# Fitting a helical minibinder to a phosphotransferase EIIB domain

How does a small protein grip a surface where greasy side chains lie among charged ones? Burying hydrocarbon is favorable, but stripping water from a charge is costly unless a partner replaces it. Our target, a phosphotransferase system EIIB component type 2/3 domain-containing protein from Exiguobacterium, poses this problem along a helix and its neighboring loops.

Target sequence: MDSEIIYFVCESGMASSIMRAAILRKRLCERGISAYVKTCRINELPDQACFIVGETQLIHRHVWKVQCHVHPVDQILDPVAYDVVLESWQKRVRQND

The 92-residue starting binder: DFLEVFLEFIFYIADMLSDGLREQAEEIKREFYRLSDREQVRMLVRMVDKKIEELEERIEDEDISDDYREELRSALKAAREMKRFLKRKYLN

The predicted pose of the binder on its target:
Amino acid sequence: MDSEIIYFVCESGMASSIMRAAILRKRLCERGISAYVKTCRINELPDQACFIVGETQLIHRHVWKVQCHVHPVDQILDPVAYDVVLESWQKRVRQND
Amino acid sequence: DFLEVFLEFIFYIADMLSDGLREQAEEIKREFYRLSDREQVRMLVRMVDKKIEELEERIEDEDISDDYREELRSALKAAREMKRFLKRKYLN
Repeated sequence: MDSEIIYFVCESGMASSIMRAAILRKRLCERGISAYVKTCRINELPDQACFIVGETQLIHRHVWKVQCHVHPVDQILDPVAYDVVLESWQKRVRQND
Repeated sequence: DFLEVFLEFIFYIADMLSDGLREQAEEIKREFYRLSDREQVRMLVRMVDKKIEELEERIEDEDISDDYREELRSALKAAREMKRFLKRKYLN
């Protein structure tokens, strides 16, 4: 189980993924949350990936496994948009303890 | 300071374009960090506008590979998104 990895899914284009993931990484760092952010296309996700973040339209075009924690984000460049993601991550960690 | 994320993205575009802007990065960062938040946003908008123009020109270059052109298109879309976000959120 990839409990330390957040998968930021993208369609294509490394440049846009780099900018979007950097905002999430900086937000995690500011909150002291030890999670790694990996960017990938949906077809590159490992079978064990369980915590997914991505643009709403992309997320909704895919059917996700019931056990996946899936977080669509609308204002992907706004750091505040990731507050829900951070709260969900921390809640999941607390529940697994 | 989240605004520095956008400055680093502009340097990433500069590297993609091989335009040499990163060679001035330390001087640019010193200027950037002396500015107020509003002045930082104005600087970022000016810089990303210049990158948008350069990206638009390079995408039309017939001699670049399809893979490189696609990366440029991705960067252009992201740069335009960045510009709209900065103007809406911080300059209104």

Every structure and binding outcome here comes from computation, and none has been measured at the bench.

The binder meets the target with its helices 1 and 4. We compare each mutant with the parent, meaning the best design so far, and carry replacements forward only when they improve on it. Residues belong to the binder unless assigned to the target.

## Helix 1 along the target helix

Is Phe2Tyr, at the start of helix 1, an upgrade over the parent?

Prediction: No, it is a sideways move. The added hydroxyl forms a hydrogen bond to target Glu30, and the ring stays against target Lys26 and Pro79 but leaves target Arg27. Gain and loss may cancel, and Phe2 stays.

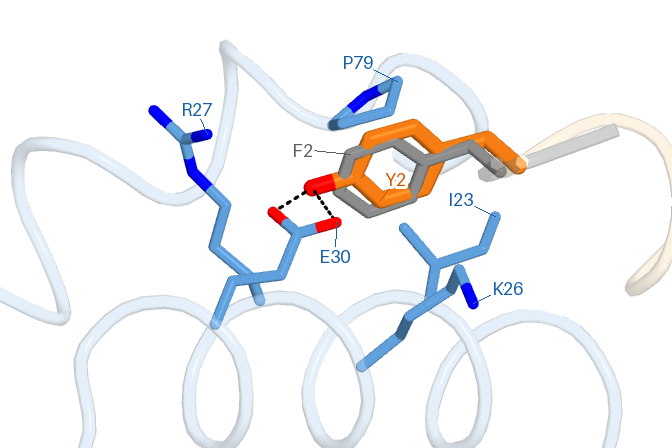
Phe2Tyr, with the old side chain gray, the new one orange, and target Ile23, Lys26, Arg27, Glu30 and Pro79 blue. Only one of the repeated predictions is pictured each time, with dashes for its possible hydrogen bonds; the text follows the consensus of the predictions, so the two can differ.

Will Val5Ile, a turn farther along, let the binder engage the target more strongly?

Prediction: Yes, more strongly. Isoleucine keeps valine's contacts with target Ala22 and Lys26 and also reaches target Ile23, which Phe6 gives up. The extra carbon plausibly fills the nonpolar space along this helix better. This mutant becomes the parent.

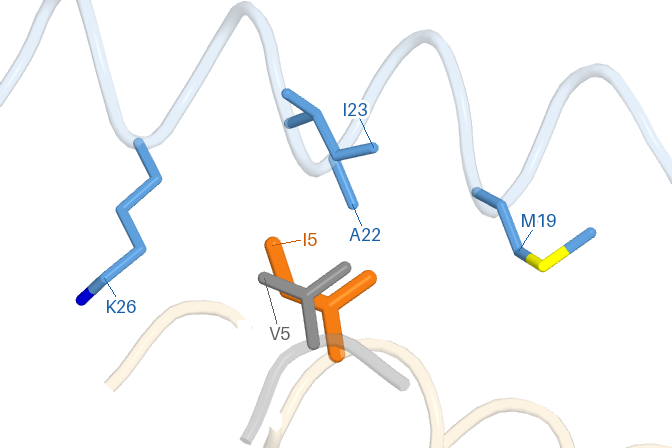
Val5Ile beside target Met19, Ala22, Ile23 and Lys26.

## The face of helix 4

Should Ala78Met, in helix 4, go into the affinity-maturation round?

Prediction: No; it seems to undermine binding. Alanine lies against target Ala15 and Ser16. Methionine leaves the former and stretches to target Met19, Arg20 and Leu77, while Met82 loses target Met19. The longer side chain may gain its contacts at a neighbor's expense.

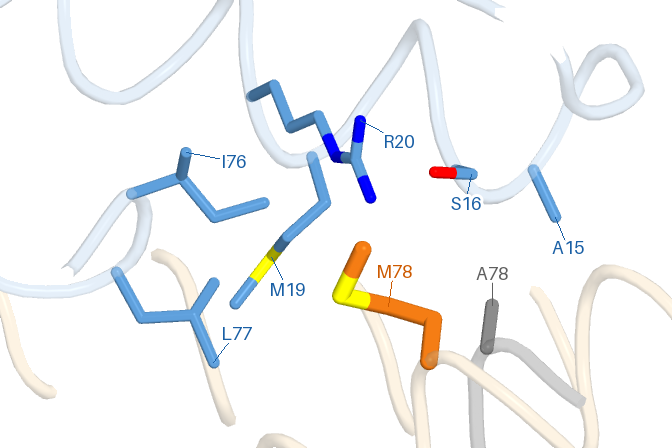
Ala78Met among target Ala15, Ser16, Met19, Arg20 and Leu77.

Does Phe85Met, farther along helix 4, retain, exceed or fall short of the parent's binding?

Prediction: It falls short. Phenylalanine covers target Leu77 and Asp78, whereas methionine reaches only the leucine. Contacts shift elsewhere too, with Phe2 leaving target Glu30 and Pro79. A flexible chain may support this target loop less well than the ring does.

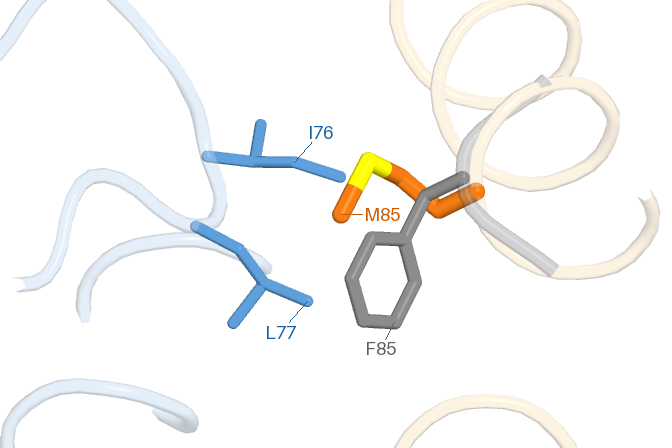
Phe85Met near target Ile76 and Leu77, with the parent laid onto the new pose.

## The middle of the interface

Should we welcome Phe9Leu + Tyr12Phe in helix 1, or worry about it?

Prediction: Worry, as binding is expected to be far worse. In the parent, Phe9 meets target Ala15 and Met19, and Tyr12 meets target Ala15 and Ile18. The mutant cannot be placed reliably on the target, so we have no new contacts to read. Losing the ring, the hydroxyl or both could be responsible.

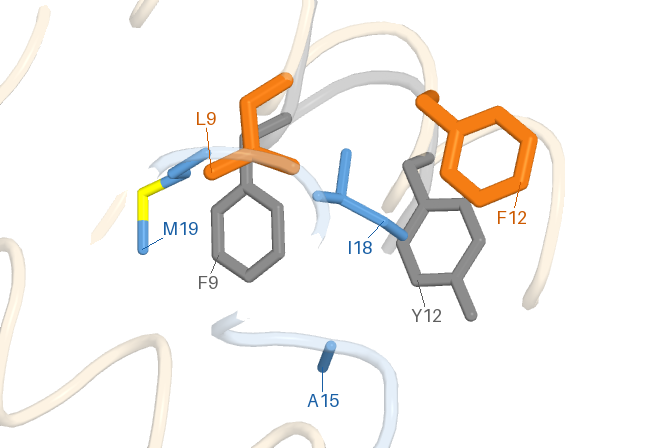
Phe9Leu + Tyr12Phe laid onto the parent's pose, beside target Ala15, Ile18 and Met19.

Is Ile5Glu + Phe9Ile, also in helix 1, an upgrade?

Prediction: No, it is a large downgrade. Glu5 keeps target Ala22 but loses target Ile23 and Lys26, and Ile9 keeps target Met19 but loses target Ala15. Placing a charge against nonpolar surface and removing a ring could each be costly, though this pair cannot separate them.

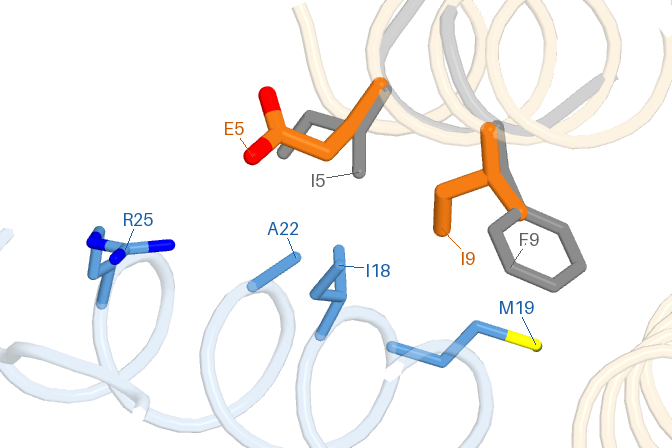
Ile5Glu + Phe9Ile near target Ile18, Met19, Ala22 and Arg25, with the parent laid onto the new pose.

Will Phe6Met give helix 1 a stronger hold on the target?

Prediction: No, a weaker one. The ring rests on target Met19, which methionine only grazes, and both Phe9 and Ala78 lose target Ala15. Both side chains are hydrophobic, so the ring's breadth and rigidity probably matter.

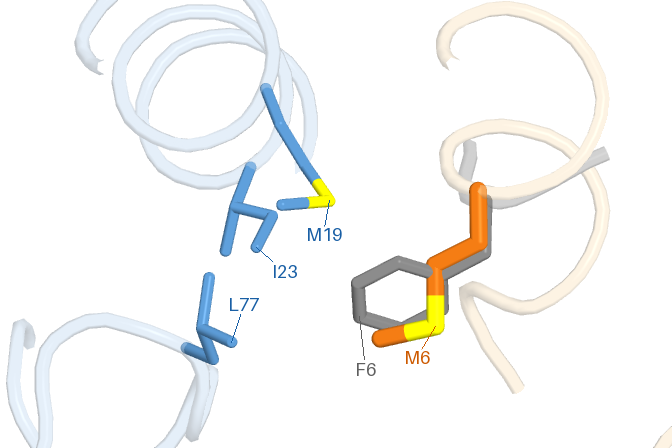
Phe6Met beside target Met19, Ile23 and Leu77.

Does Tyr12Gln + Met82Ile, with a replacement on each contacting helix, belong in affinity maturation?

Prediction: No; it seems to undermine binding severely. Tyr12 covers target Ala15 and Ile18, but polar glutamine merely brushes the alanine. Position 82 exchanges its hold on target Met19 for a faint touch on target Leu77. Both helices lose nonpolar contact, and either loss could dominate.

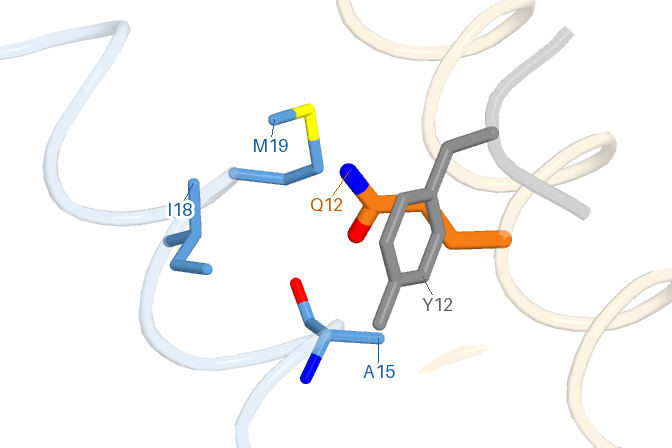
Tyr12Gln beside target Ala15, Ile18 and Met19.

Does Ala78Val + Phe85Val, in helix 4, match, exceed or fall short of the parent?

Prediction: It falls far short. Val78 leaves target Ala15 for target Met19 and Leu77, while Val85 loses target Asp78 and scarcely reaches the leucine. Glu81 loses its salt bridge to target Arg20, and Met82 again loses target Met19. The resemblance to Ala78Met suggests crowding at position 78, but Val85 may contribute.

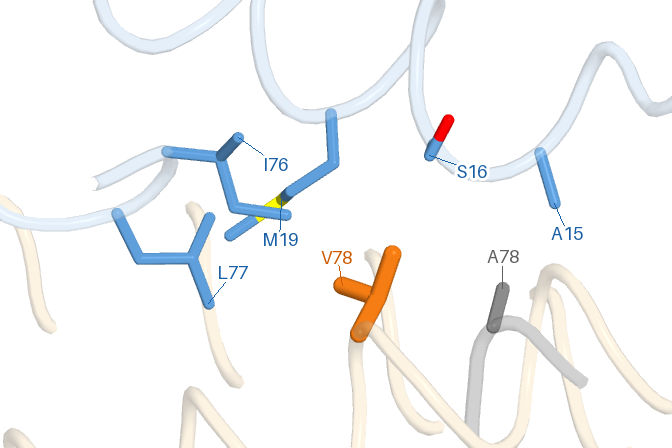
Ala78Val among target Ala15, Ser16, Met19, Ile76 and Leu77.

Is Phe9Leu on its own cause for hope or concern?

Prediction: Concern, because modelled binding is far worse. Leucine still touches target Ala15 and Met19, so its own contacts do not explain the drop. Elsewhere, Phe2 loses target Ile23 and Met82 loses target Met19, suggesting that the ring helps seat both helices. This replacement could by itself account for the Phe9Leu + Tyr12Phe result.

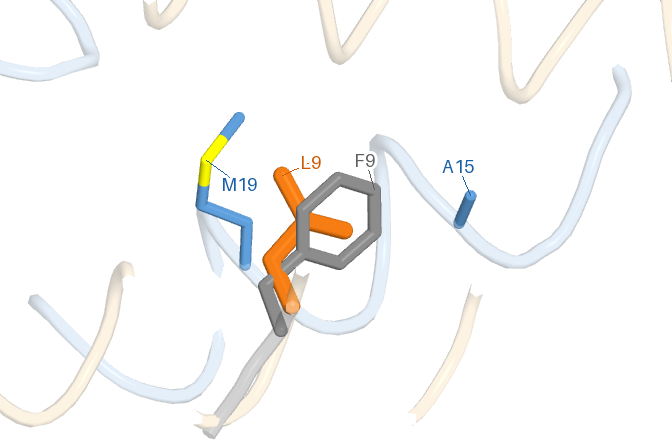
Phe9Leu beside target Ala15 and Met19.

## The target's loops and the charged rim

Is Lys89Asn, near the end of helix 4, an upgrade over the parent?

Prediction: No, it is a downgrade. Lysine forms a salt bridge with target Asp78, while the shorter, neutral asparagine finds no lasting partner. Losing that pairing is a likely cost in this parent, even though Glu71 gains a salt bridge to target Arg41.

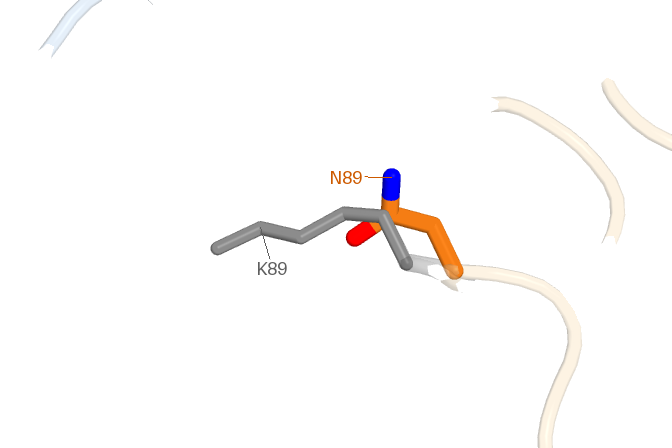
Lys89Asn with the parent laid onto the new pose and no target residue near enough to draw.

Will Asp1His + Met82Phe, at the amino terminus and in helix 4, engage the target more strongly?

Prediction: No, much less strongly. Asp1 pairs with target Lys26, though it also lies near the like charge of target Glu30. Histidine removes both the salt bridge and that repulsion, and hardly meets the lysine. Meanwhile, position 82 moves from target Met19 to target Leu77. We cannot divide the damage between the replacements.

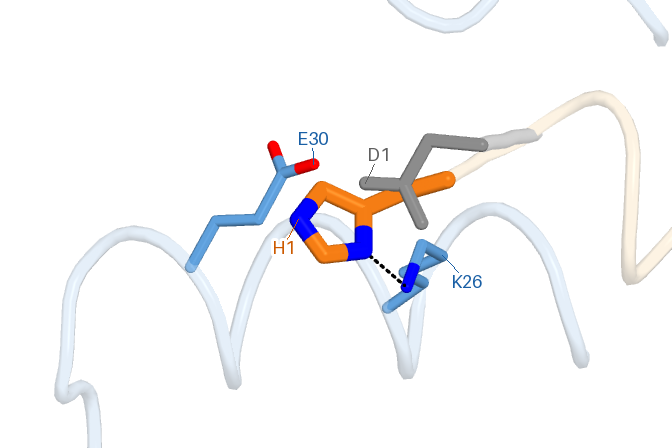
Asp1His beside target Lys26 and Glu30.

Should Met82Leu + Phe85Val, on neighboring turns of helix 4, go into the maturation round?

Prediction: Yes; it seems to boost binding. Leu82 keeps target Met19, unlike the isoleucine and phenylalanine tried there. Val85 sits on target Leu77 and gives up target Asp78. Helix 1 adjusts too: Phe2 trades target Arg27, Glu30 and Pro79 for target Leu77, Phe6 gains target Ile76, and Phe9 gains target Ile18.

The pair may let the whole nonpolar face settle more snugly. Neither replacement earns the credit alone, and Val85 also appears in a much poorer mutant alongside Val78. Both go forward in the new parent.

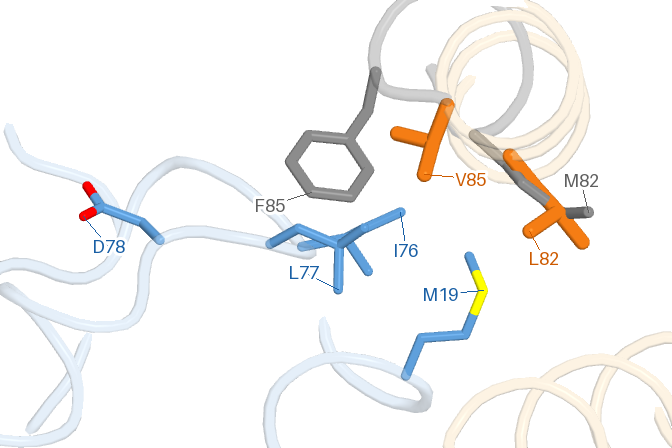
Met82Leu + Phe85Val beside target Met19, Ile76, Leu77 and Asp78.

Does Glu70Asp, earlier in helix 4, retain, exceed or fall short of this parent's binding?

Prediction: It retains it. Glutamate only skims target Ser12, and aspartate skims target Ser12 and Gly13. Shortening a peripheral side chain while keeping its charge apparently changes little, so Glu70 stays.

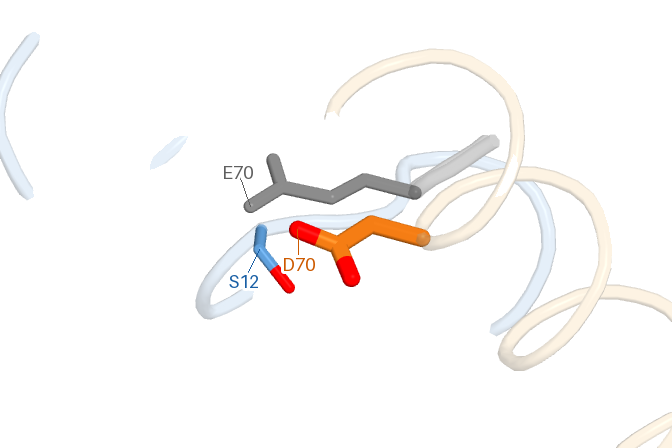
Glu70Asp near target Ser12.

Should Val85Tyr make us hopeful or uneasy?

Prediction: Uneasy, since binding is expected to worsen. Tyrosine keeps target Leu77 and adds target Asp78, with which Lys89 regains its salt bridge. However, Phe2 loses target Leu77, Phe6 loses target Ile76, and Glu81 loses its hydrogen bond to that isoleucine's backbone. In this parent, a large ring may prop the binder away from the loop.

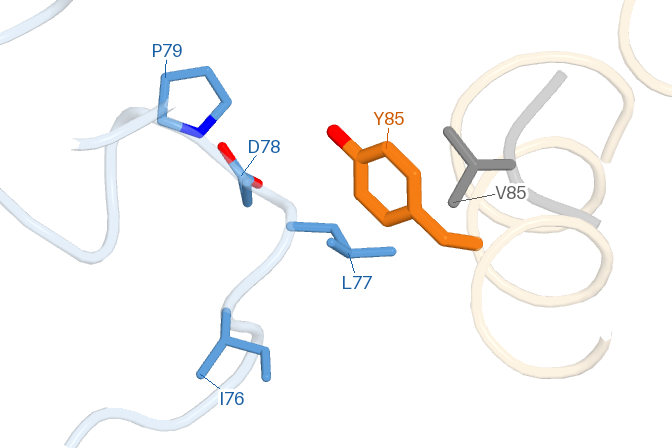
Val85Tyr beside target Ile76, Leu77, Asp78 and Pro79.

Is Phe9Ile + Lys89Leu, spanning helices 1 and 4, an upgrade?

Prediction: No, it is a steep downgrade. Ile9 keeps target Met19 but loses target Ile18, and both Phe6 and Leu82 come off the methionine. Leu89 has no stable contact, where lysine just grazes target Leu77. The earlier Phe9Leu result points to the missing ring, although this pair does not isolate it.

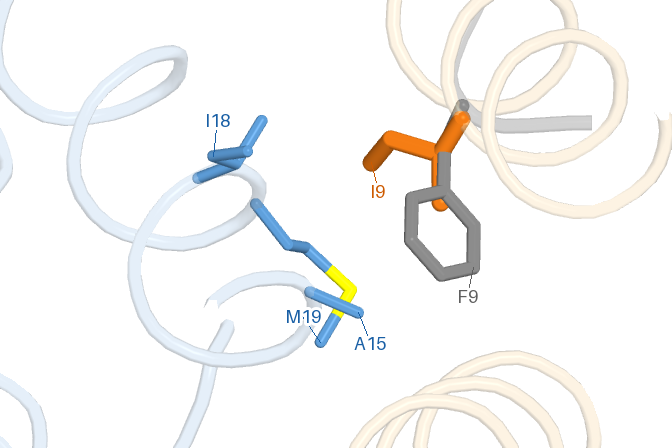
Phe9Ile beside target Ala15, Ile18 and Met19.

Will the charge reversal Lys89Glu let the binder engage more strongly?

Prediction: No, about as strongly. Glutamate rests against target Leu77, which lysine only brushes. Unlike the parent of Lys89Asn, this parent has no salt bridge from position 89 to target Asp78 to lose, which probably explains its tolerance. Lys89 stays.

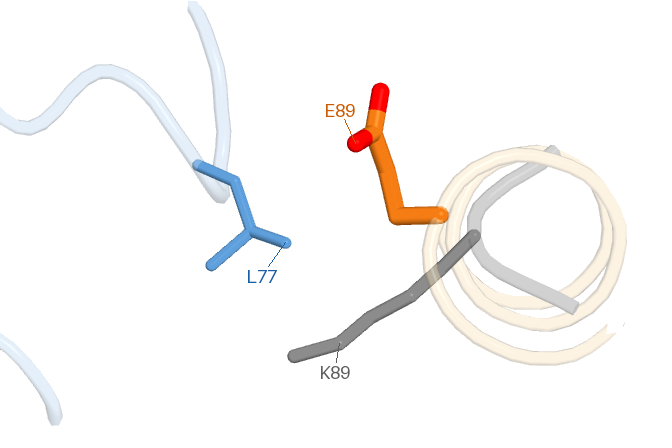
Lys89Glu beside target Leu77.

Should Phe2Tyr, made in helix 1 of the present parent, go into the maturation round?

Prediction: Yes; it seems to strengthen binding. The ring keeps its contacts with target Ile23, Lys26 and Leu77, and tyrosine adds a hydrogen bond to target Arg27. In the starting design, the same replacement bonds to target Glu30 but sacrifices a contact. Here the ring sits differently and apparently gains its bond without that cost. Tyr2 is kept.

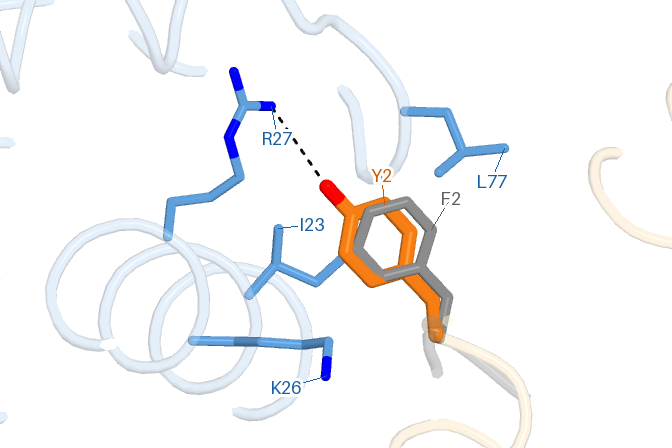
Phe2Tyr among target Ile23, Lys26, Arg27 and Leu77.

## The whole interface

The best design overall carries Phe2Tyr + Val5Ile + Met82Leu + Phe85Val. It is predicted to bind far better than the starting design, with a confidently modelled interface.

Final sequence: DYLEIFLEFIFYIADMLSDGLREQAEEIKREFYRLSDREQVRMLVRMVDKKIEELEERIEDEDISDDYREELRSALKAARELKRVLKRKYLN

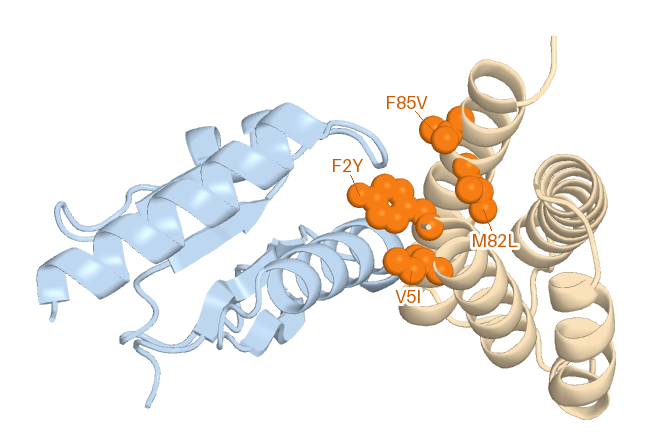
The final complex, with the target pale blue, the binder pale orange and side chains that differ from the start as orange spheres.

What does this target want from a binder? The predictions favor a nonpolar cluster around target Met19, built from Ile5, Phe6, Phe9 and Leu82. They favor rings at positions 6 and 9, especially 9, where every mutant lacking phenylalanine fares far worse. Tyr12 extends the cluster over target Ala15 and Ile18, though it is never replaced alone. Toward target Leu77, they favor compact Val85 alongside Leu82, and in that setting Tyr2, which combines ring contacts with a hydrogen bond.

Polar side chains border the cluster in the final model. Glu71 pairs with target Arg41 and bonds to the backbone of target Met14, Ser74 bonds to the backbone of target Gly13 and Ser16, and Glu81 to that of target Ile76. None of these is tested by replacement. Position 70 tolerates a shorter acid, and the charge at 89 seems to matter only when it has a partner.

The predictions argue against enlarging Ala78 or removing the central rings and, less directly, against putting a charge at position 5. Above all, they favor side chains that add contact while leaving their neighbors seated on target Met19.